# Design review: a minibinder against a DnaA N-terminal domain-containing protein

Target, from Tissierella pigra: MDNKKQEIISLLDTMDNNTLEWLLYLIKLRHKSGDNINYSMNPDVKEIWDKACKLMEVELTEVSYNTWIKGIVPIEIAESNFKLGIVNQFNKEIIERRYIKLIEDALFYVTDINFDVEFIV

Starting binder, 88 residues: SKAVAAAVVMRLLKRNEGASLRVVRLVETVEDLALLVDSLRELHAEVLAATAGEESEEPTEETEEIFNRIMFRAFRRLRARRRAREAQ

The site was mostly helical. The binder's first three helices lay against a largely hydrophobic stretch of the target including L11, W22, Y25, L26 and L29. Its fourth helix covered target L55, L102, F108 and Y109, alongside the acidic E59 and D105.

All structures and binding effects here came from computation, not measurement. Each mutant was made from the current lead, initially the starting binder, and compared with it.

## R22I + H44L

Binder R22 hydrogen-bonded to the backbone of target Y109 and touched Y109 and D112; binder H44 rested on target W22. The predicted verdict was essentially unchanged binding, and neither substitution was kept. Both replacements preserved the packing, suggesting that nonpolar bulk could compensate for the lost hydrogen bond.

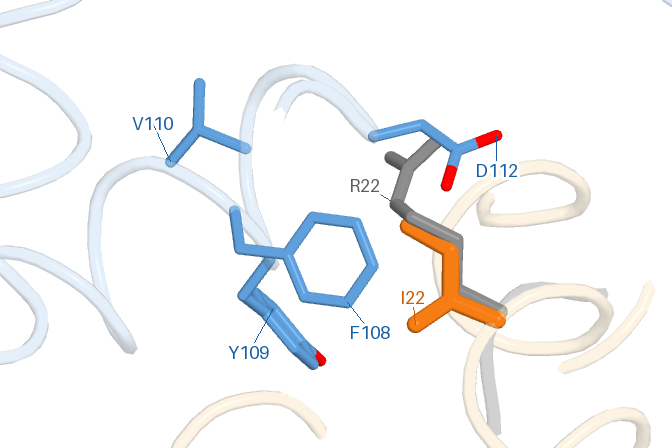
R22I near target Y109 and D112, with the old side chain gray, the new one orange and target residues blue. Only one of the repeated predictions is pictured each time, with dashes for its possible hydrogen bonds; a bond that most other predictions lack is treated as absent in the text.

## V47A + N68D

Binder V47 had no steady target contact, while N68 touched target L55. The mutant was a keeper, predicted to bind better, and became the current lead. A47 remained out of contact and D68 still touched target L55, so the contacts did not explain the gain.

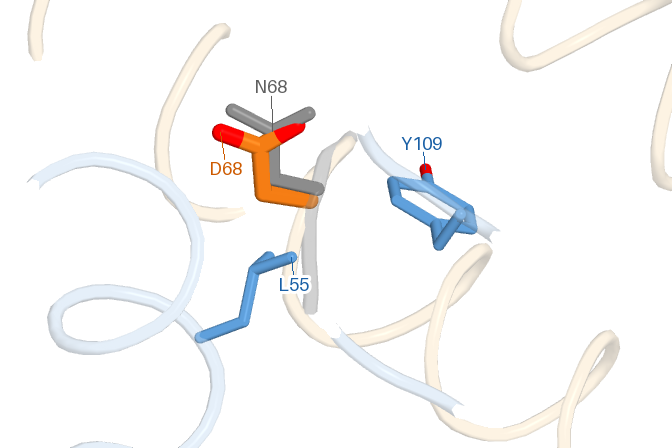
N68D with target L55 and Y109.

## R25W + V37M

Binder R25 formed a salt bridge with target D112, and V37 met target M15. Set against this mutant, the current lead was the better predicted binder. The tryptophan lay on target R30 and G34, while the methionine reached L11, L12, M15, T19 and L23. The extra packing may have brought crowding, or failed to repay the lost charge pairing.

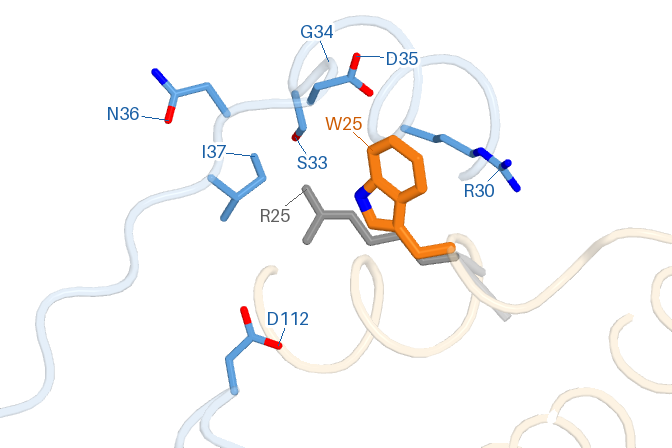
R25W with target R30, G34 and D112.

## E17G + L48A

Binder E17 hydrogen-bonded to target Y25 and leaned on L29; binder L48 made no stable contact. The mutant was classed as affinity-neutral in the prediction and set aside. G17 only grazed target L29 and A48 stayed clear, so the glutamate's contacts appeared dispensable.

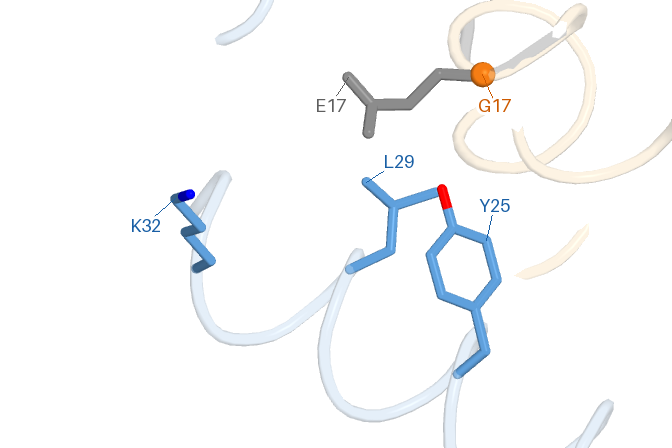
E17G with target Y25, L29 and K32.

## R22G + F75D

Binder R22 engaged target Y109 and D112, and F75 covered target D105, F108 and Y109. The computed verdict was reduced binding. G22 hardly reached the target, while D75 still met F108 and Y109. Despite new contacts nearby, removing bulk and placing a carboxylate near aromatic rings and target D105 were both plausible costs.

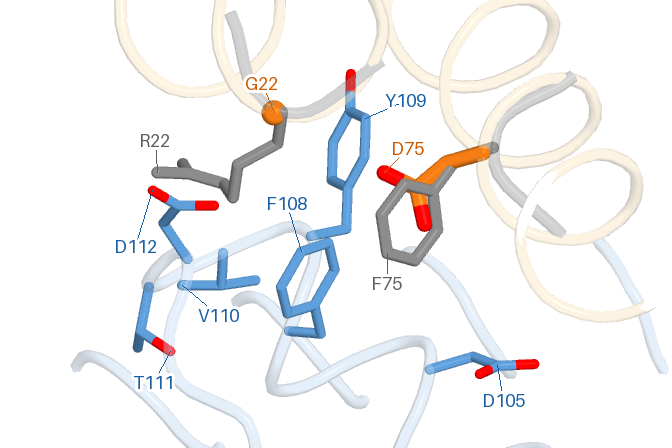
R22G + F75D with target D105, F108, Y109 and D112.

## M10Q + L40K

Binder M10 lay across target E21, W22 and Y25, and L40 against target W22 and L26. This mutant was one to drop, with weaker predicted binding. Q10 lost steady contact; K40 hydrogen-bonded to target N18 and touched W22 but left L26. Binder A6 and V9 also disengaged. Polar side chains probably made poor cover for this hydrophobic surface.

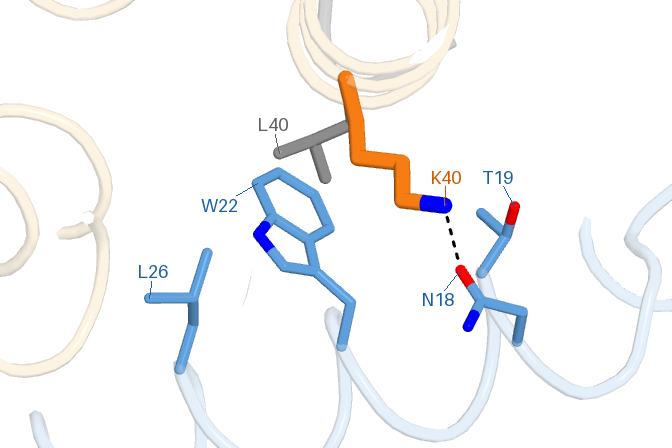
L40K with target N18, W22 and L26.

## F72T + R79Y

Binder F72 nestled among target L55, E59, L102, D105, A106 and Y109. Binder R79 paired with target D105, touched F108 and hydrogen-bonded to N114. The current lead remained the better binder in the model. The pose shifted, leaving T72 without steady contact and Y79 against target V73. Losing both a large hydrophobic group and a salt bridge likely unseated the fourth helix.

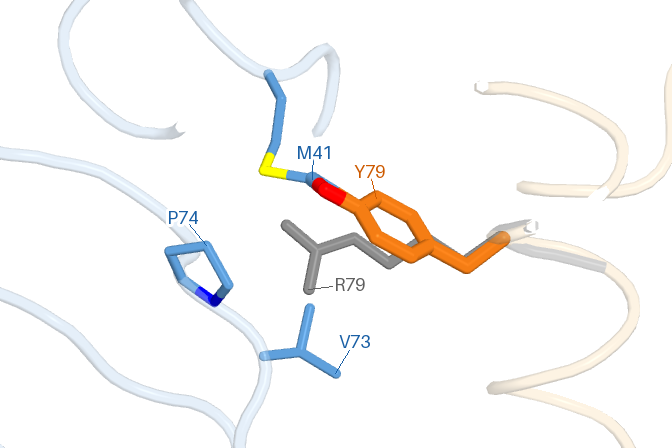
R79Y with target M41, V73 and P74, the old binder laid onto the new pose.

## E17P + L33P

Binder E17 contacted target Y25 and L29, and L33 sat against target L11 and L23. The predicted classification was strongly affinity-reducing. No reliable binding arrangement emerged. Proline lacks a backbone hydrogen-bond donor, and placing it in the second and third helices may have disrupted the fold.

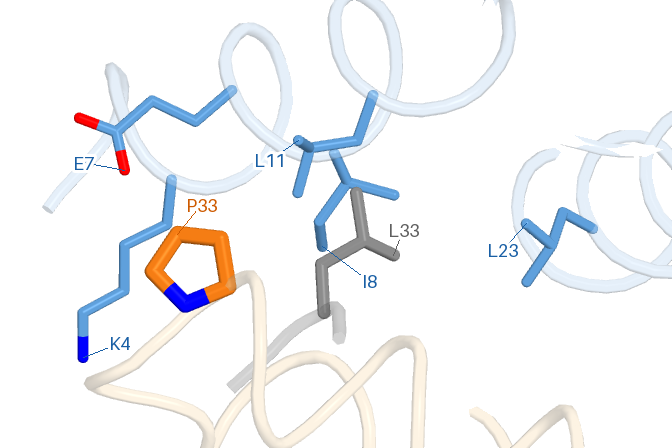
L33P with target I8, L11 and L23.

## M10V + L33I

Binder M10 spanned target E21, W22 and Y25, while L33 bridged target L11 and L23. The modelled verdict was little change in binding, and the lead stayed. V10 just brushed target W22, and I33 retained only L11. Both positions seemed to tolerate less contact with these hydrophobic replacements.

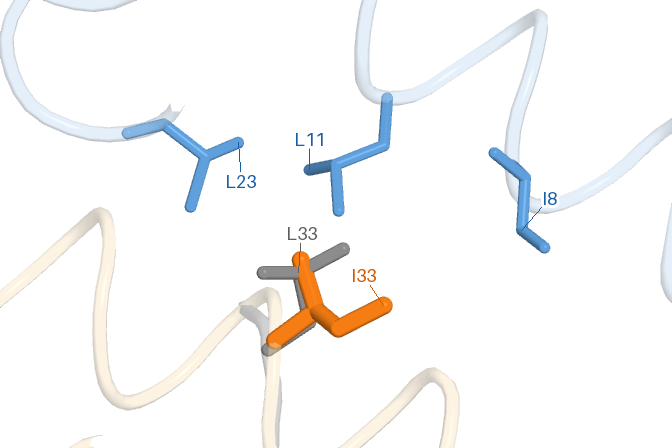
L33I with target I8, L11 and L23.

## L40M + F72W

Binder L40 touched target W22 and L26, and F72 occupied the pocket between target L55 and Y109. The mutant was dropped, being predicted to bind worse. M40 lost target L26. W72 gained target V58 and a hydrogen bond to the L55 backbone but lost L102. Both replacements were hydrophobic, so shape was the likelier problem.

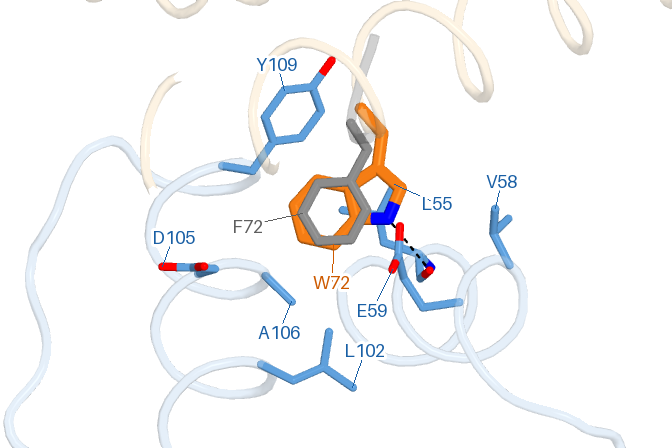
F72W with target L55, V58, L102 and Y109.

## R69A + R79F

Binder R69 rested on target V58, and R79 engaged target D105, F108 and N114. In this comparison, the current lead was expected to bind better. A69 still touched target V58, but F79 kept only F108. The missing salt bridge and hydrogen bond were the likelier cause, though R69A could have contributed.

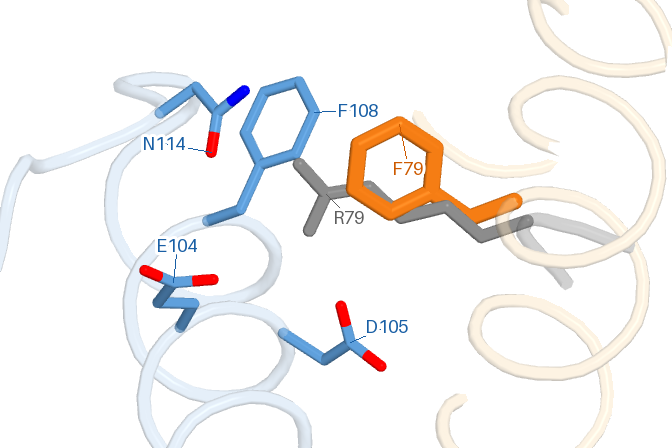
R79F with target D105, F108 and N114.

## S20V + A34V

Binder S20 skimmed target L26 and L29, and A34 touched target L11. The mutant was classed as affinity-neutral by prediction and not retained. V20 settled on target L29 and V34 kept L11, but binder L33 and L40 lost target L23 and L26, respectively. Gains and losses may have cancelled.

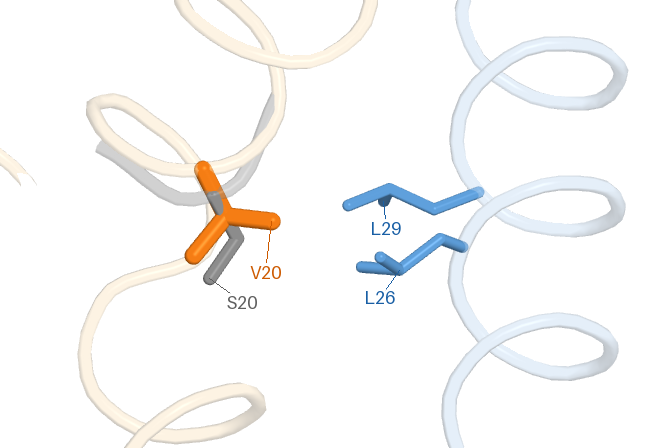
S20V with target L26 and L29.

## A34Y + F72M

Binder A34 met target L11, and F72 filled the pocket beside target Y109. The predicted verdict was weaker binding. Y34 added target E7, whereas M72 gave up L55, E59 and L102. The salt bridge from binder R73 to target E59 also disappeared. Methionine probably underfilled the pocket, although the tyrosine's effect was not isolated.

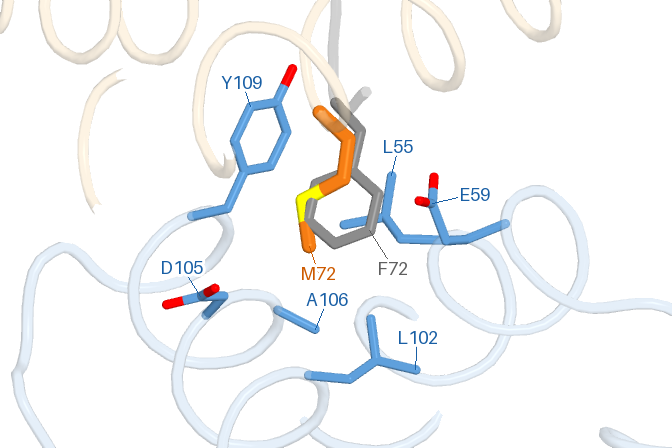
F72M with target L55, E59, L102 and Y109.

## R25Y + H44W

Binder R25 paired with target D112, and H44 lay on target W22. This was a mutant to discard, predicted to bind far worse. Y25 traded the salt bridge for contact with target I37, and W44 spread over target D16, N18 and W22. An aromatic again seemed ill-suited to position 25, and tryptophan may have crowded a position that had accepted leucine.

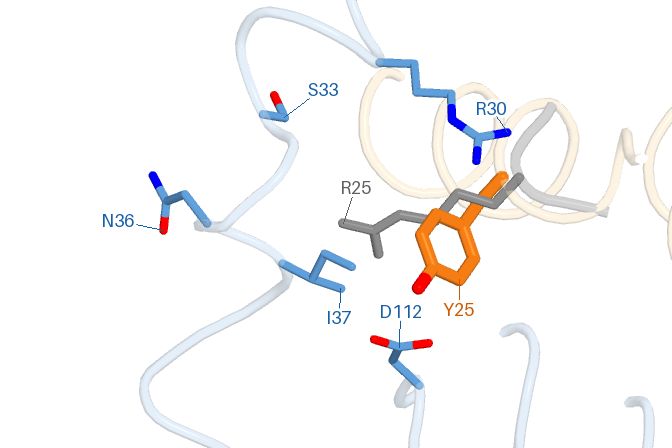
R25Y with target R30, I37 and D112.

## R41L + R76V

Binder R41 only grazed target T14, M15 and T19 in the lead's model. Binder R76 formed salt bridges with target E59 and D105 and touched L102. The current lead came out as the stronger predicted binder. Both replacements made only glancing contact, and binder R79 lost its hydrogen bond to target N114. Removing the positive charge between the target's acids was the likelier cost.

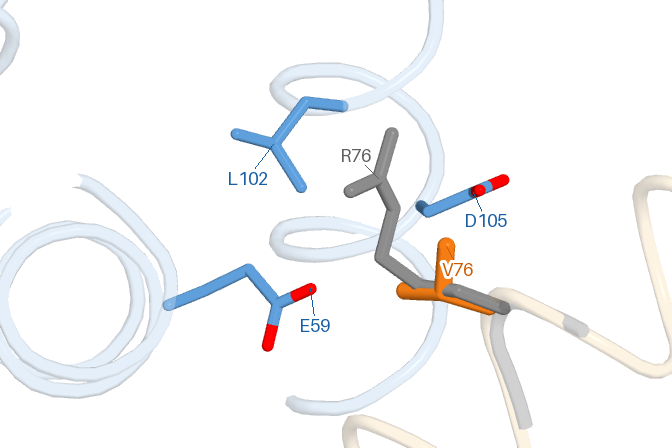
R76V with target E59, L102 and D105.

## A6N + M10F

Binder A6 touched target N18, its backbone hydrogen-bonding to W22; binder M10 covered target E21, W22 and Y25. The computed classification was affinity-neutral, so neither substitution was adopted. N6 hydrogen-bonded to target N18 and F10 preserved the methionine's contacts, consistent with position 10 accepting varied hydrophobic shapes.

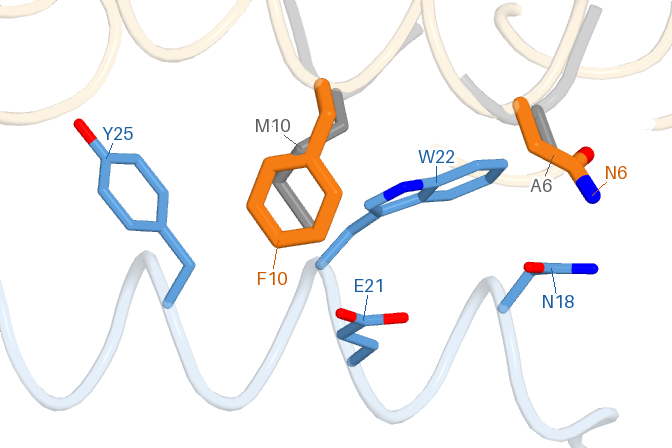
A6N + M10F with target N18, E21, W22 and Y25.

## V24I + A34I

Binder V24 lay against target L26 and R30, with a backbone hydrogen bond to R30; binder A34 touched target L11. The predicted verdict was about equal binding, leaving the lead in place. Both isoleucines reproduced the old contacts, so their added bulk apparently found nothing more to grip.

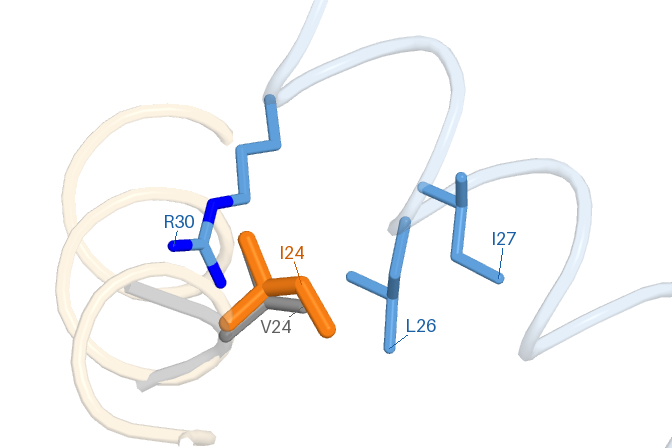
V24I with target L26, I27 and R30.

## A34G + F75L

Binder A34 sat on target L11, and F75 on target D105, F108 and Y109. The mutant was a keeper, predicted to bind far better, and became the current lead. G34 scarcely touched target L11, while L75 retained the phenylalanine's partners. Binder R22 gained target F108, and binder D68 packed against and hydrogen-bonded to target Y109, although binder R76 lost its salt bridge to target D105. Smaller side chains may have let the helices seat more closely, but neither substitution was tested alone.

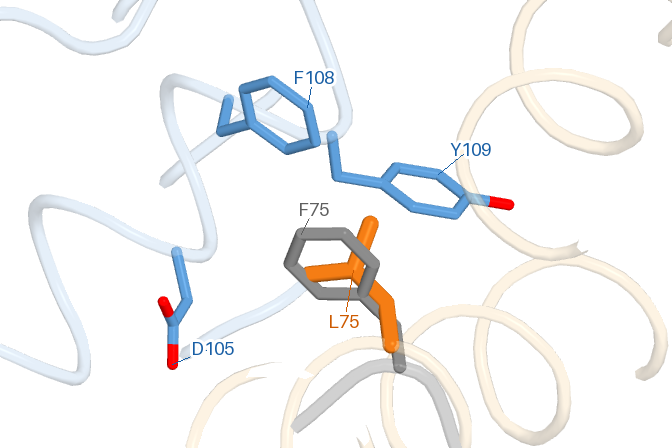
F75L with target D105, F108 and Y109.

## G18D + R41H

Binder G18 brushed target Y39, and R41 now hydrogen-bonded to target T14. In the model, this mutant roughly matched the current lead, which was retained. D18 hydrogen-bonded to target N38, H41 switched to target T19, and binder R22 reached the backbone of target V110. These polar contacts appeared to offer no net advantage.

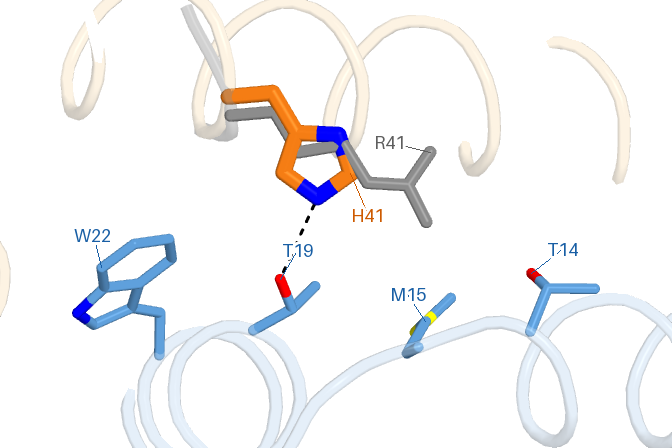
R41H with target T14, M15 and T19.

## The final design

The best design carried A34G + V47A + N68D + F75L. It had a confidently modelled interface and was predicted to bind far better than the start.

Final binder: SKAVAAAVVMRLLKRNEGASLRVVRLVETVEDLGLLVDSLRELHAEALAATAGEESEEPTEETEEIFDRIMFRALRRLRARRRAREAQ

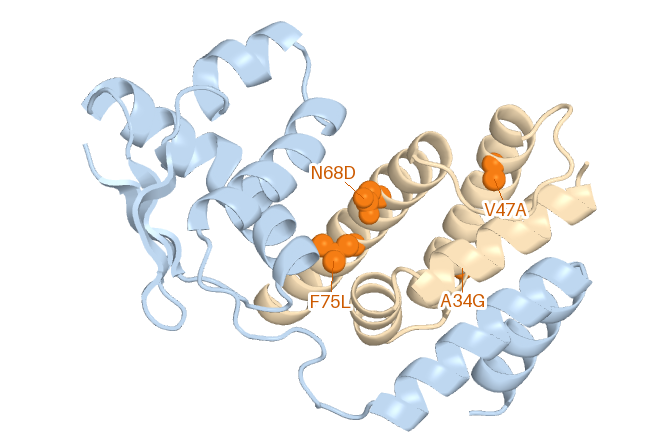
The final complex, with the target pale blue, the binder pale orange and side chains differing from the start as orange spheres.

## What this target wants

Because substitutions came in pairs, preferences at individual positions remained inferences. On the binder's fourth helix, the predictions favored phenylalanine at 72, between target L55, L102 and Y109; mutants with threonine, methionine or tryptophan there all fared worse. They also favored leucine at 75 against target F108 and Y109, arginines at 76 and 79 facing target E59 and D105, and aspartate at 68, which arrived with A47.

Around target W22 and L26, the predictions favored leucine at binder 40 and a hydrophobic residue at 10. Position 34 accepted alanine, valine or isoleucine, with glycine in the best design. Position 22 accepted arginine or isoleucine. Arginine was preferred to aromatics at 25, although its salt bridge was absent from the final model.

The predictions argued against helix prolines, polar replacements at 10 and 40, an acid at 75, aromatics at 79 and possibly tryptophan at 44. Overall, they favored well-fitted hydrophobic side chains bordered by positive charges facing the target's acids, rather than added bulk.